Designing a small binder for a BolA family regulator

The surface this binder covers combines an exposed strand with a neighbouring helical face, where nonpolar patches lie among positively charged side chains. It belongs to a BolA family transcriptional regulator from Gammaproteobacteria.

Target: MSIQQSINASLKESFNPTELIIKNQSHLHKNHDEYRENSHFSVTIVSKCFEGISRINRHKMVYNSLRALLKKNIHALKIKAMTPQEYS

Starting binder, 81 residues: QIDEDFDFWLKIYRVPNPSGSDAEFIIYVFDNKADKPKKEFRVTRKNIKKASKEIAKELGIDSDELLEFLEEIFEELLEWQ

Predicted complex (target, then binder):
């Protein structure tokens, strides 16, 4: 199972989102001396779970759902967490 | 209405640190729908309290809440060293 598939599964399980868009955005050219895996992801997630929740706490909720994956491979995570009302 | 409550997104980038120097993160702030960051902030163990206040001011949010968040992700993501 790819990292992106694992992100998708975790977020679906945790938030039952009405929209979930995951993009791997780490396609900069590789000019680094060290081992660098493409580990830059952008997540747009829409869920009722975020109703009444501050934006920073929404980031915490999403981050915590992905904690194990972030430790293993992900170096950058962009999070856009909205309620269905905010998305429409 | 007003969309100021929704006008930012955060990207947290762990700066590669193969040895010997202080670990650091770069936090990028995006305006809503922007593809490029509006601002970036360098966060280290030495400056995390100051950086938290600066970032919270930029975002218009509570600095204590942000500091707690940054400390959690800082400790968790930096244990790989």

At the start, the binder's first strand pairs with the target backbone from H75 to I79, while its second helix lies across the target's I56, H59, K60, Y63 and R67. Every structure and outcome here is computed, and none has been confirmed by experiment. Each mutant is made from the running best, initially the starting binder, and compared with it.

What happens with F69E, in the binder's second helix?

Prediction: The modelled interaction gets much weaker. F69 rests against the target's I56, H59 and K60, whereas the mutant has no reliable placement on the target at all. A carboxylate probably cannot replace the ring's broad nonpolar surface, even with a lysine nearby. F69 stays.

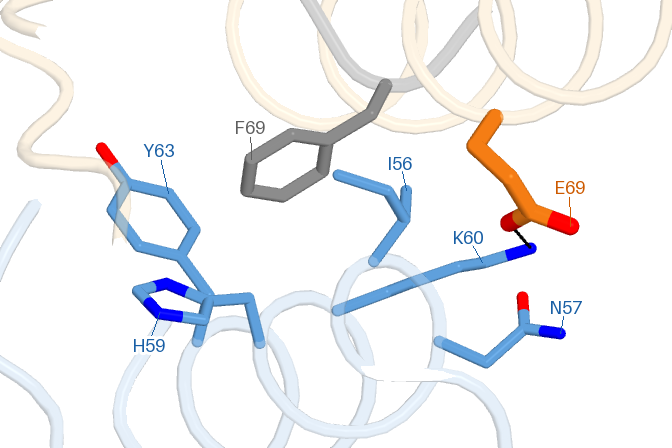
F69E beside target I56, H59, K60 and Y63, with the old side chain gray, the new one orange and target residues blue. The close-ups each come from a single predicted structure, whose polar contacts are dashed; the text follows the consensus of the predictions, so the two can differ.

How does N32E, in a binder loop, fare?

Prediction: The modelled interaction is essentially unchanged. Asparagine and glutamate both only graze the target's K80, so the added negative charge seems too peripheral to matter. N32 remains.

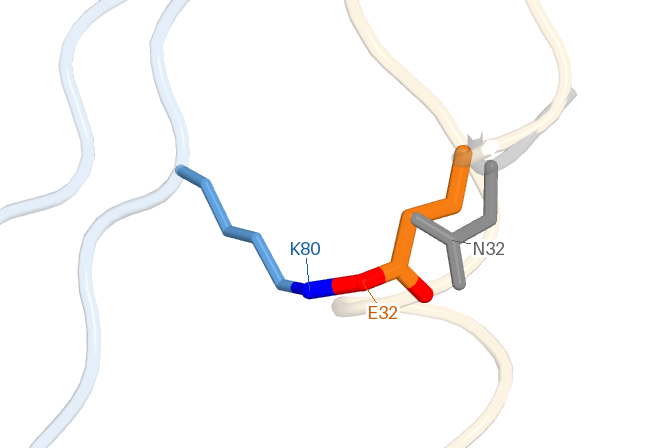
N32E near target K80, with the old binder laid onto the new pose.

What about D5E, in the loop before the first strand?

Prediction: There is no real change in the modelled interaction. Either residue hydrogen bonds to the target's R55 through its backbone, a contact that needs no particular side-chain length. D5 is retained.

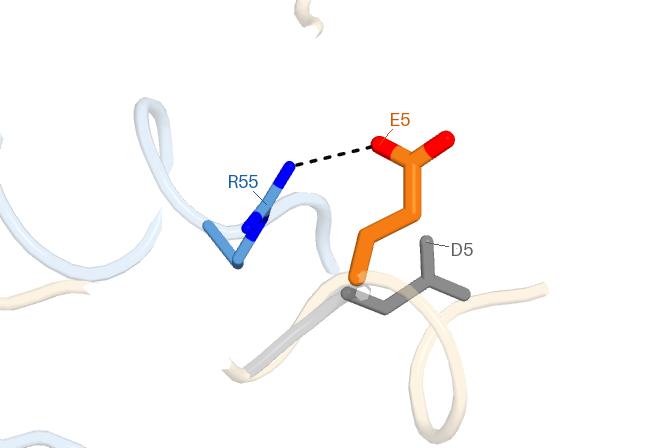
D5E beside target R55.

What does reversing a charge on the first strand, with K11E, do?

Prediction: The modelled interaction holds level. K11 lies against the target's A76 and K78; glutamate keeps A76 and hydrogen bonds to the target's H40. The pose shifts, however: binder W9 exchanges target A81 and M82 for K78, and binder L10 loses its backbone bond to target I79. Gains and losses may cancel, and K11 stays.

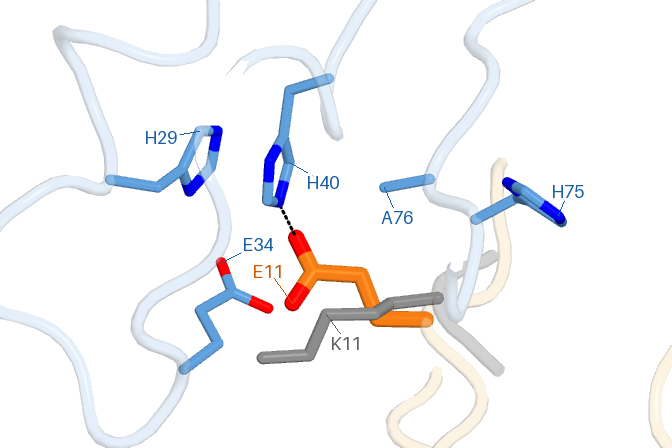
K11E near target H40, H75 and A76, with the old binder laid onto the new pose.

How do E65Y and L77I work together in the second helix?

Prediction: Together they leave the modelled interaction about the same. Like glutamate, Y65 touches the target's I56 and hydrogen bonds to its N57. Binder I77 gives up leucine's contacts with target Y63 and L70, while new hydrogen bonds appear elsewhere, including one from binder W80 to the backbone of target K71. The separate effects are unknown, and neither substitution is kept.

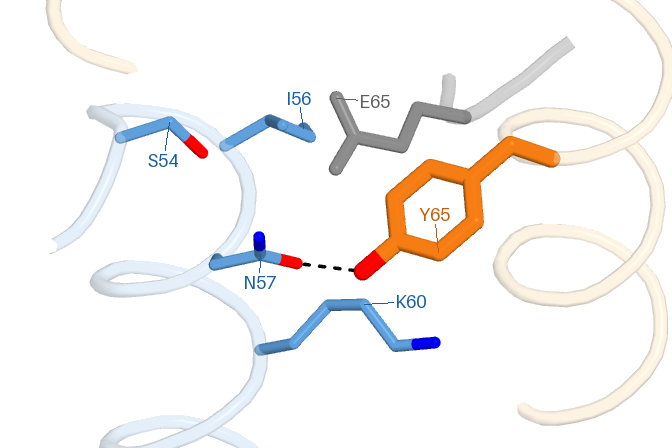
E65Y among target S54, I56, N57 and K60.

What follows from Y13D, on the first strand?

Prediction: The modelled interaction gets neither stronger nor weaker. Tyrosine leans on the target's H75 and A76; aspartate keeps A76 and hydrogen bonds to H75, while binder L10 loses its backbone bond to target I79. The ring appears dispensable, but the running best stands.

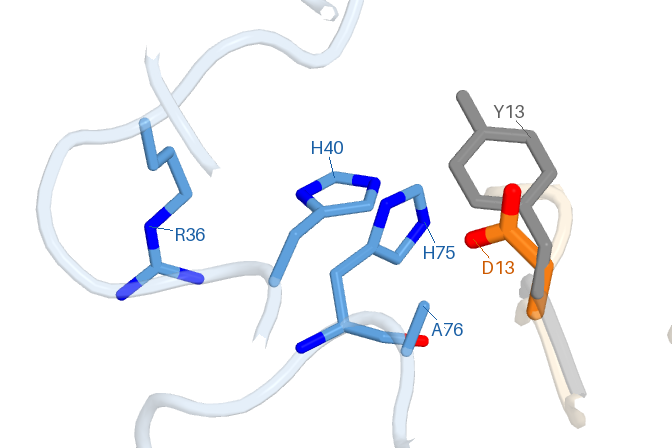
Y13D near target R36, H40, H75 and A76.

What if the first strand's lysine is shortened, with K11A?

Prediction: Again the modelled interaction is about the same. Alanine retains the target's A76 but loses K78. In a shifted pose, binder F8 reaches target I56 and H59, while binder W9 leaves target A81 and M82. Rearrangement may make up for the missing side chain. The substitution is set aside.

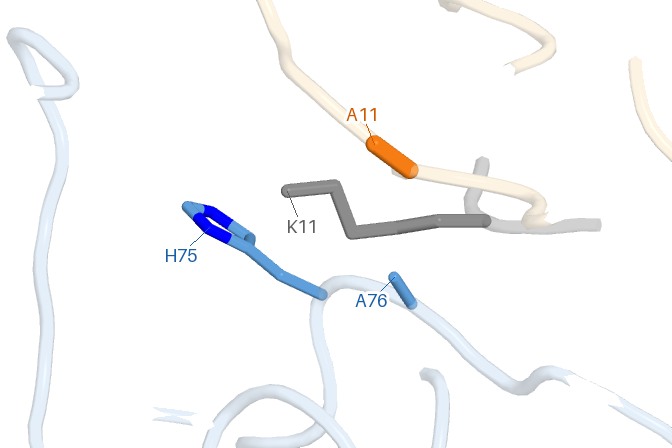
K11A beside target H75 and A76, with the old binder laid onto the new pose.

What comes of pairing Y13W on the strand with E76K on the helix?

Prediction: The pair makes little difference to the modelled interaction. The larger ring keeps the target's H75 and A76 and adds its H32. Lysine forfeits the salt bridge to target R67, as expected of a like charge, and only brushes target K71. One substitution could be masking the other, and neither is carried forward.

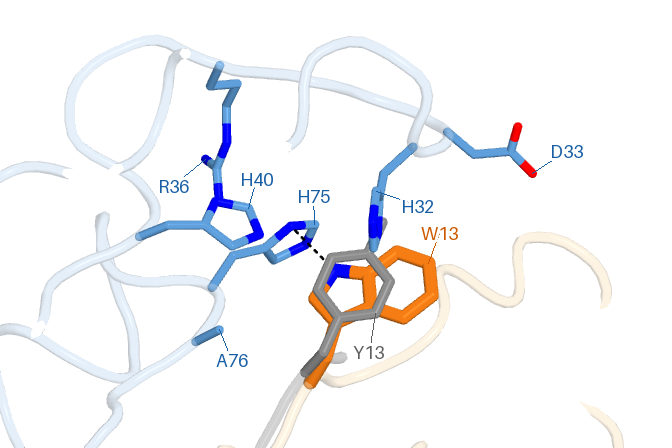
Y13W among target H32, R36, H75 and A76.

Does it matter if I12L moves a side-chain branch on the first strand?

Prediction: The modelled interaction stays much as it is. I12 makes a backbone bond with the target's L77; leucine pairs with its H75 instead and touches its L70. The pose shifts, taking binder W9 off target I79, K80 and A81. The new arrangement offers no evident advantage, so I12 remains.

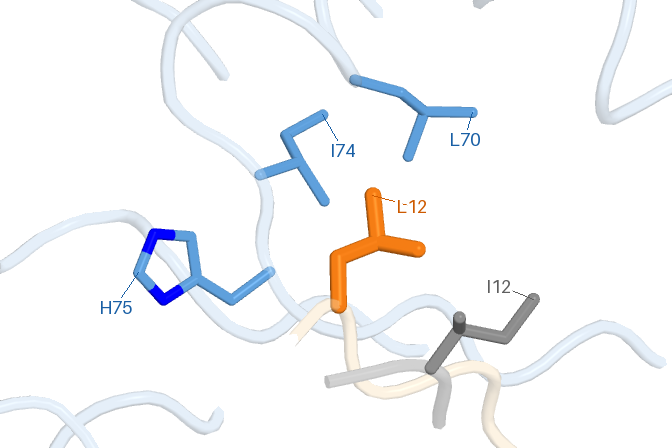
I12L near target L70, I74 and H75, with the old binder laid onto the new pose.

What happens with E4A in the opening loop and W9Y on the strand?

Prediction: No appreciable change shows in the modelled interaction. A4 lacks the backbone bond that E4 makes to the target's R55. Tryptophan spans the target from I79 to M82, whereas the smaller tyrosine meets K78 and K80. A smaller ring seems tolerable in this combination, though neither substitution is adopted.

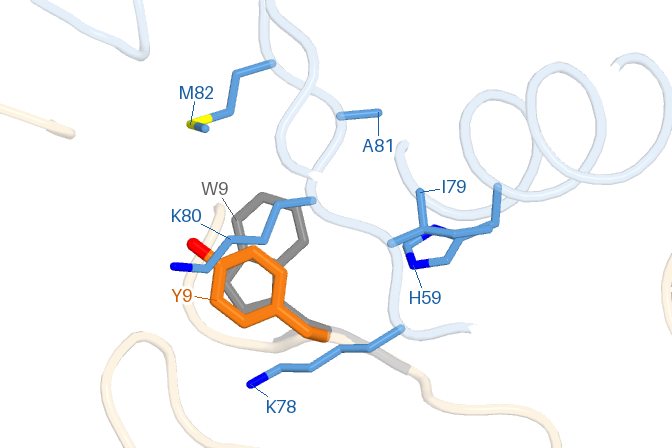
W9Y beside the target stretch from K78 to M82.

How do the strand neighbours Y13I and R14S fare together?

Prediction: The modelled interaction remains comparable. I13 only skims the target's H75 and A76, where tyrosine sits closely, and S14 lacks arginine's backbone bond with H75. Binder L10 also loses its bond to target I79. The contacts do not explain why these losses cost so little. The running best is unchanged.

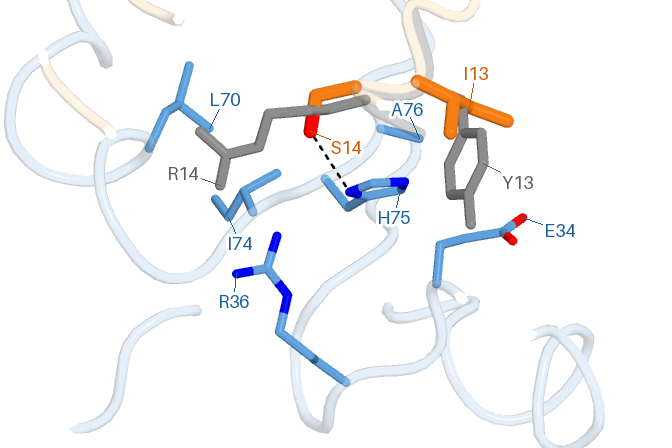
Y13I and R14S near target L70, I74, H75 and A76.

What about F8Y with Y13E, both on the first strand?

Prediction: The modelled interaction gets stronger. Y8 keeps phenylalanine's contact with the target's R55 and adds a backbone hydrogen bond to it. E13 keeps target A76 but leaves H75, while binder W9 and L10 shed some contacts. An acid may suit this basic target, yet aspartate at 13 brings no gain, and neither substitution is tested alone. The double mutant becomes the running best.

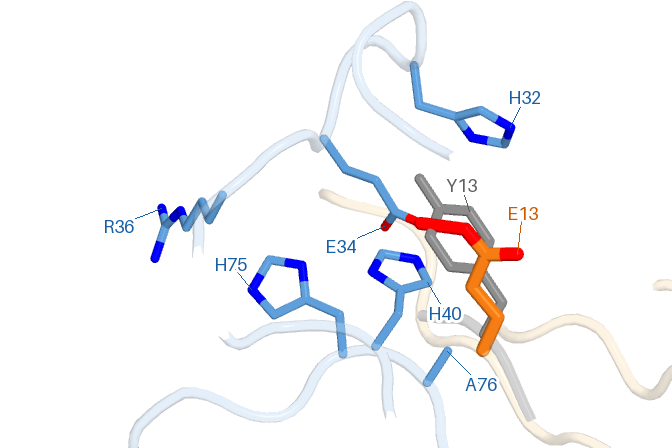
Y13E near target R36, H40, H75 and A76.

What does shortening an acid in the second helix, with E76D, do?

Prediction: This gives a stronger modelled interaction. In the running best, E76 simply lies against the target's R67. Aspartate forms a salt bridge with R67, hydrogen bonds to target Y63 and touches target K71. Binder F69 also reaches Y63, although binder E72 loses its salt bridge to target K60. The shorter side chain probably positions the charge better, and E76D is carried forward.

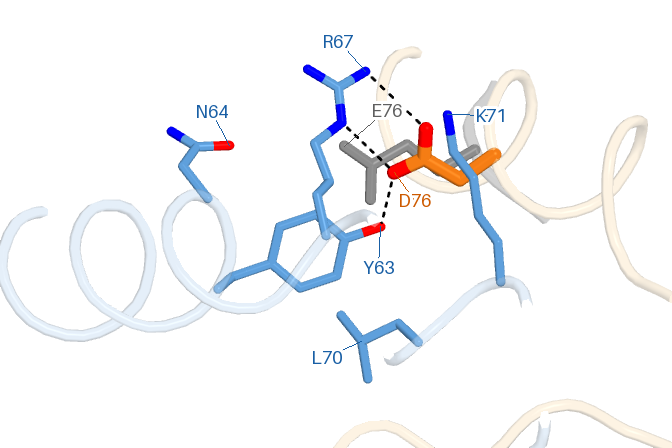
E76D among target Y63, N64, R67 and K71.

How does K11R, which preserves the charge on the strand, fare?

Prediction: The modelled interaction gets weaker. Both lysine and arginine lie against the target's L77 and K78, so the contacts do not explain the loss. Since glutamate and alanine are tolerated in the starting binder, arginine's bulky, positive tip may fit poorly beside K78. K11 stays.

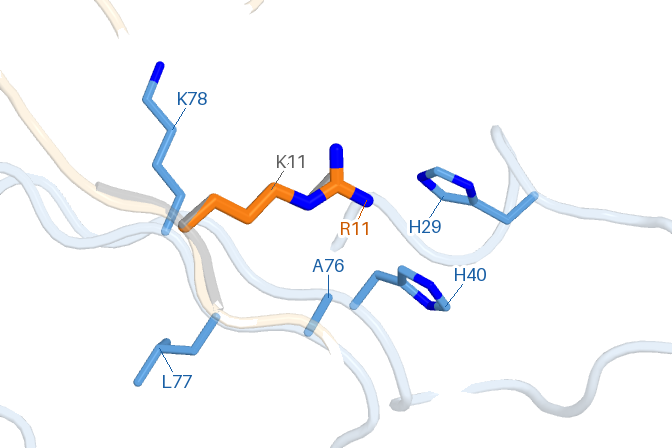
K11R near target H40, A76, L77 and K78.

What happens when I12H puts a polar ring on the first strand?

Prediction: A stronger modelled interaction results. Isoleucine now touches the target's H59 and pairs with the backbone of its L77. Histidine preserves that pairing, hydrogen bonds to H59 and nestles against target Y63 and L77. Binder E68 also gains a salt bridge to target K60. A ring that both fills space and hydrogen bonds may supply what leucine cannot. I12H joins the running best.

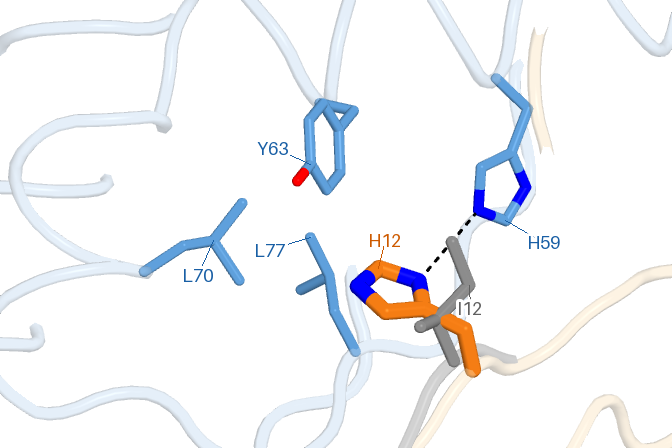
I12H among target H59, Y63, L70 and L77.

What does F69R do in the second helix?

Prediction: The modelled interaction becomes far weaker. Arginine still reaches the target's I56, K60 and Y63 but loses phenylalanine's contact with H59, and binder L10 loses its backbone bond to target I79. With glutamate also faring badly, the likeliest reading is that this site favors a nonpolar ring over either charge. F69 is kept.

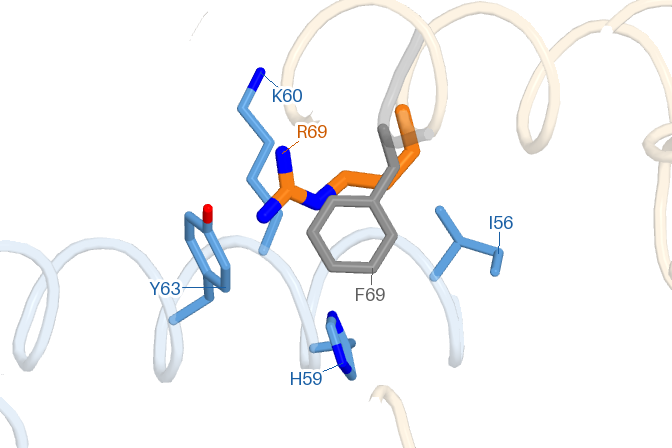
F69R among target I56, H59, K60 and Y63.

The best design overall carries F8Y, I12H, Y13E and E76D. Its modelled interaction is much stronger than the starting binder's, and its interface is confidently predicted.

Final binder: QIDEDFDYWLKHERVPNPSGSDAEFIIYVFDNKADKPKKEFRVTRKNIKKASKEIAKELGIDSDELLEFLEEIFEDLLEWQ

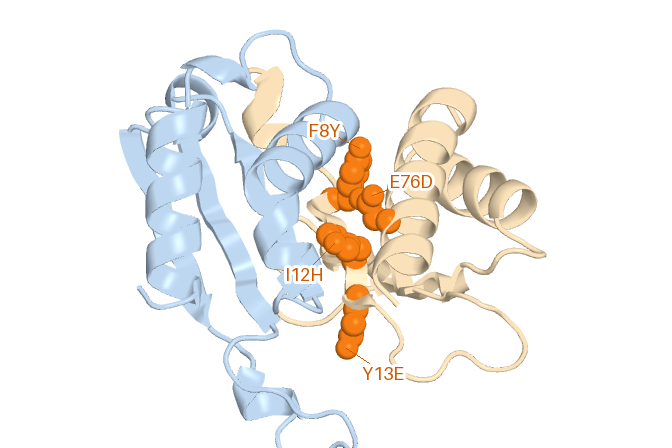
The whole final complex, with the target pale blue, the binder pale orange and side chains that differ from the start as orange spheres.

So what does this target want from a binder? Along the target's strand, the predictions favor backbone pairing from binder positions 10, 12 and 14 to I79, L77 and H75, with an aromatic residue at 9 over K80. Histidine at 12 bridges that strand and the target's H59 and Y63. Tyrosine at 8 and glutamate at 13 are favored as a pair, the glutamate hydrogen bonding to target H40 in the final design.

On the helical face, the predictions favor phenylalanine at binder position 69, covering the target's I56, H59, K60 and Y63, and a short acid at 76, meeting its Y63 and R67. Binder E65 and E68 add polar contacts, while positions 5 and 32 accept glutamate without benefit. The predictions argue against arginine at 11 and, most strongly, against a charged side chain at 69.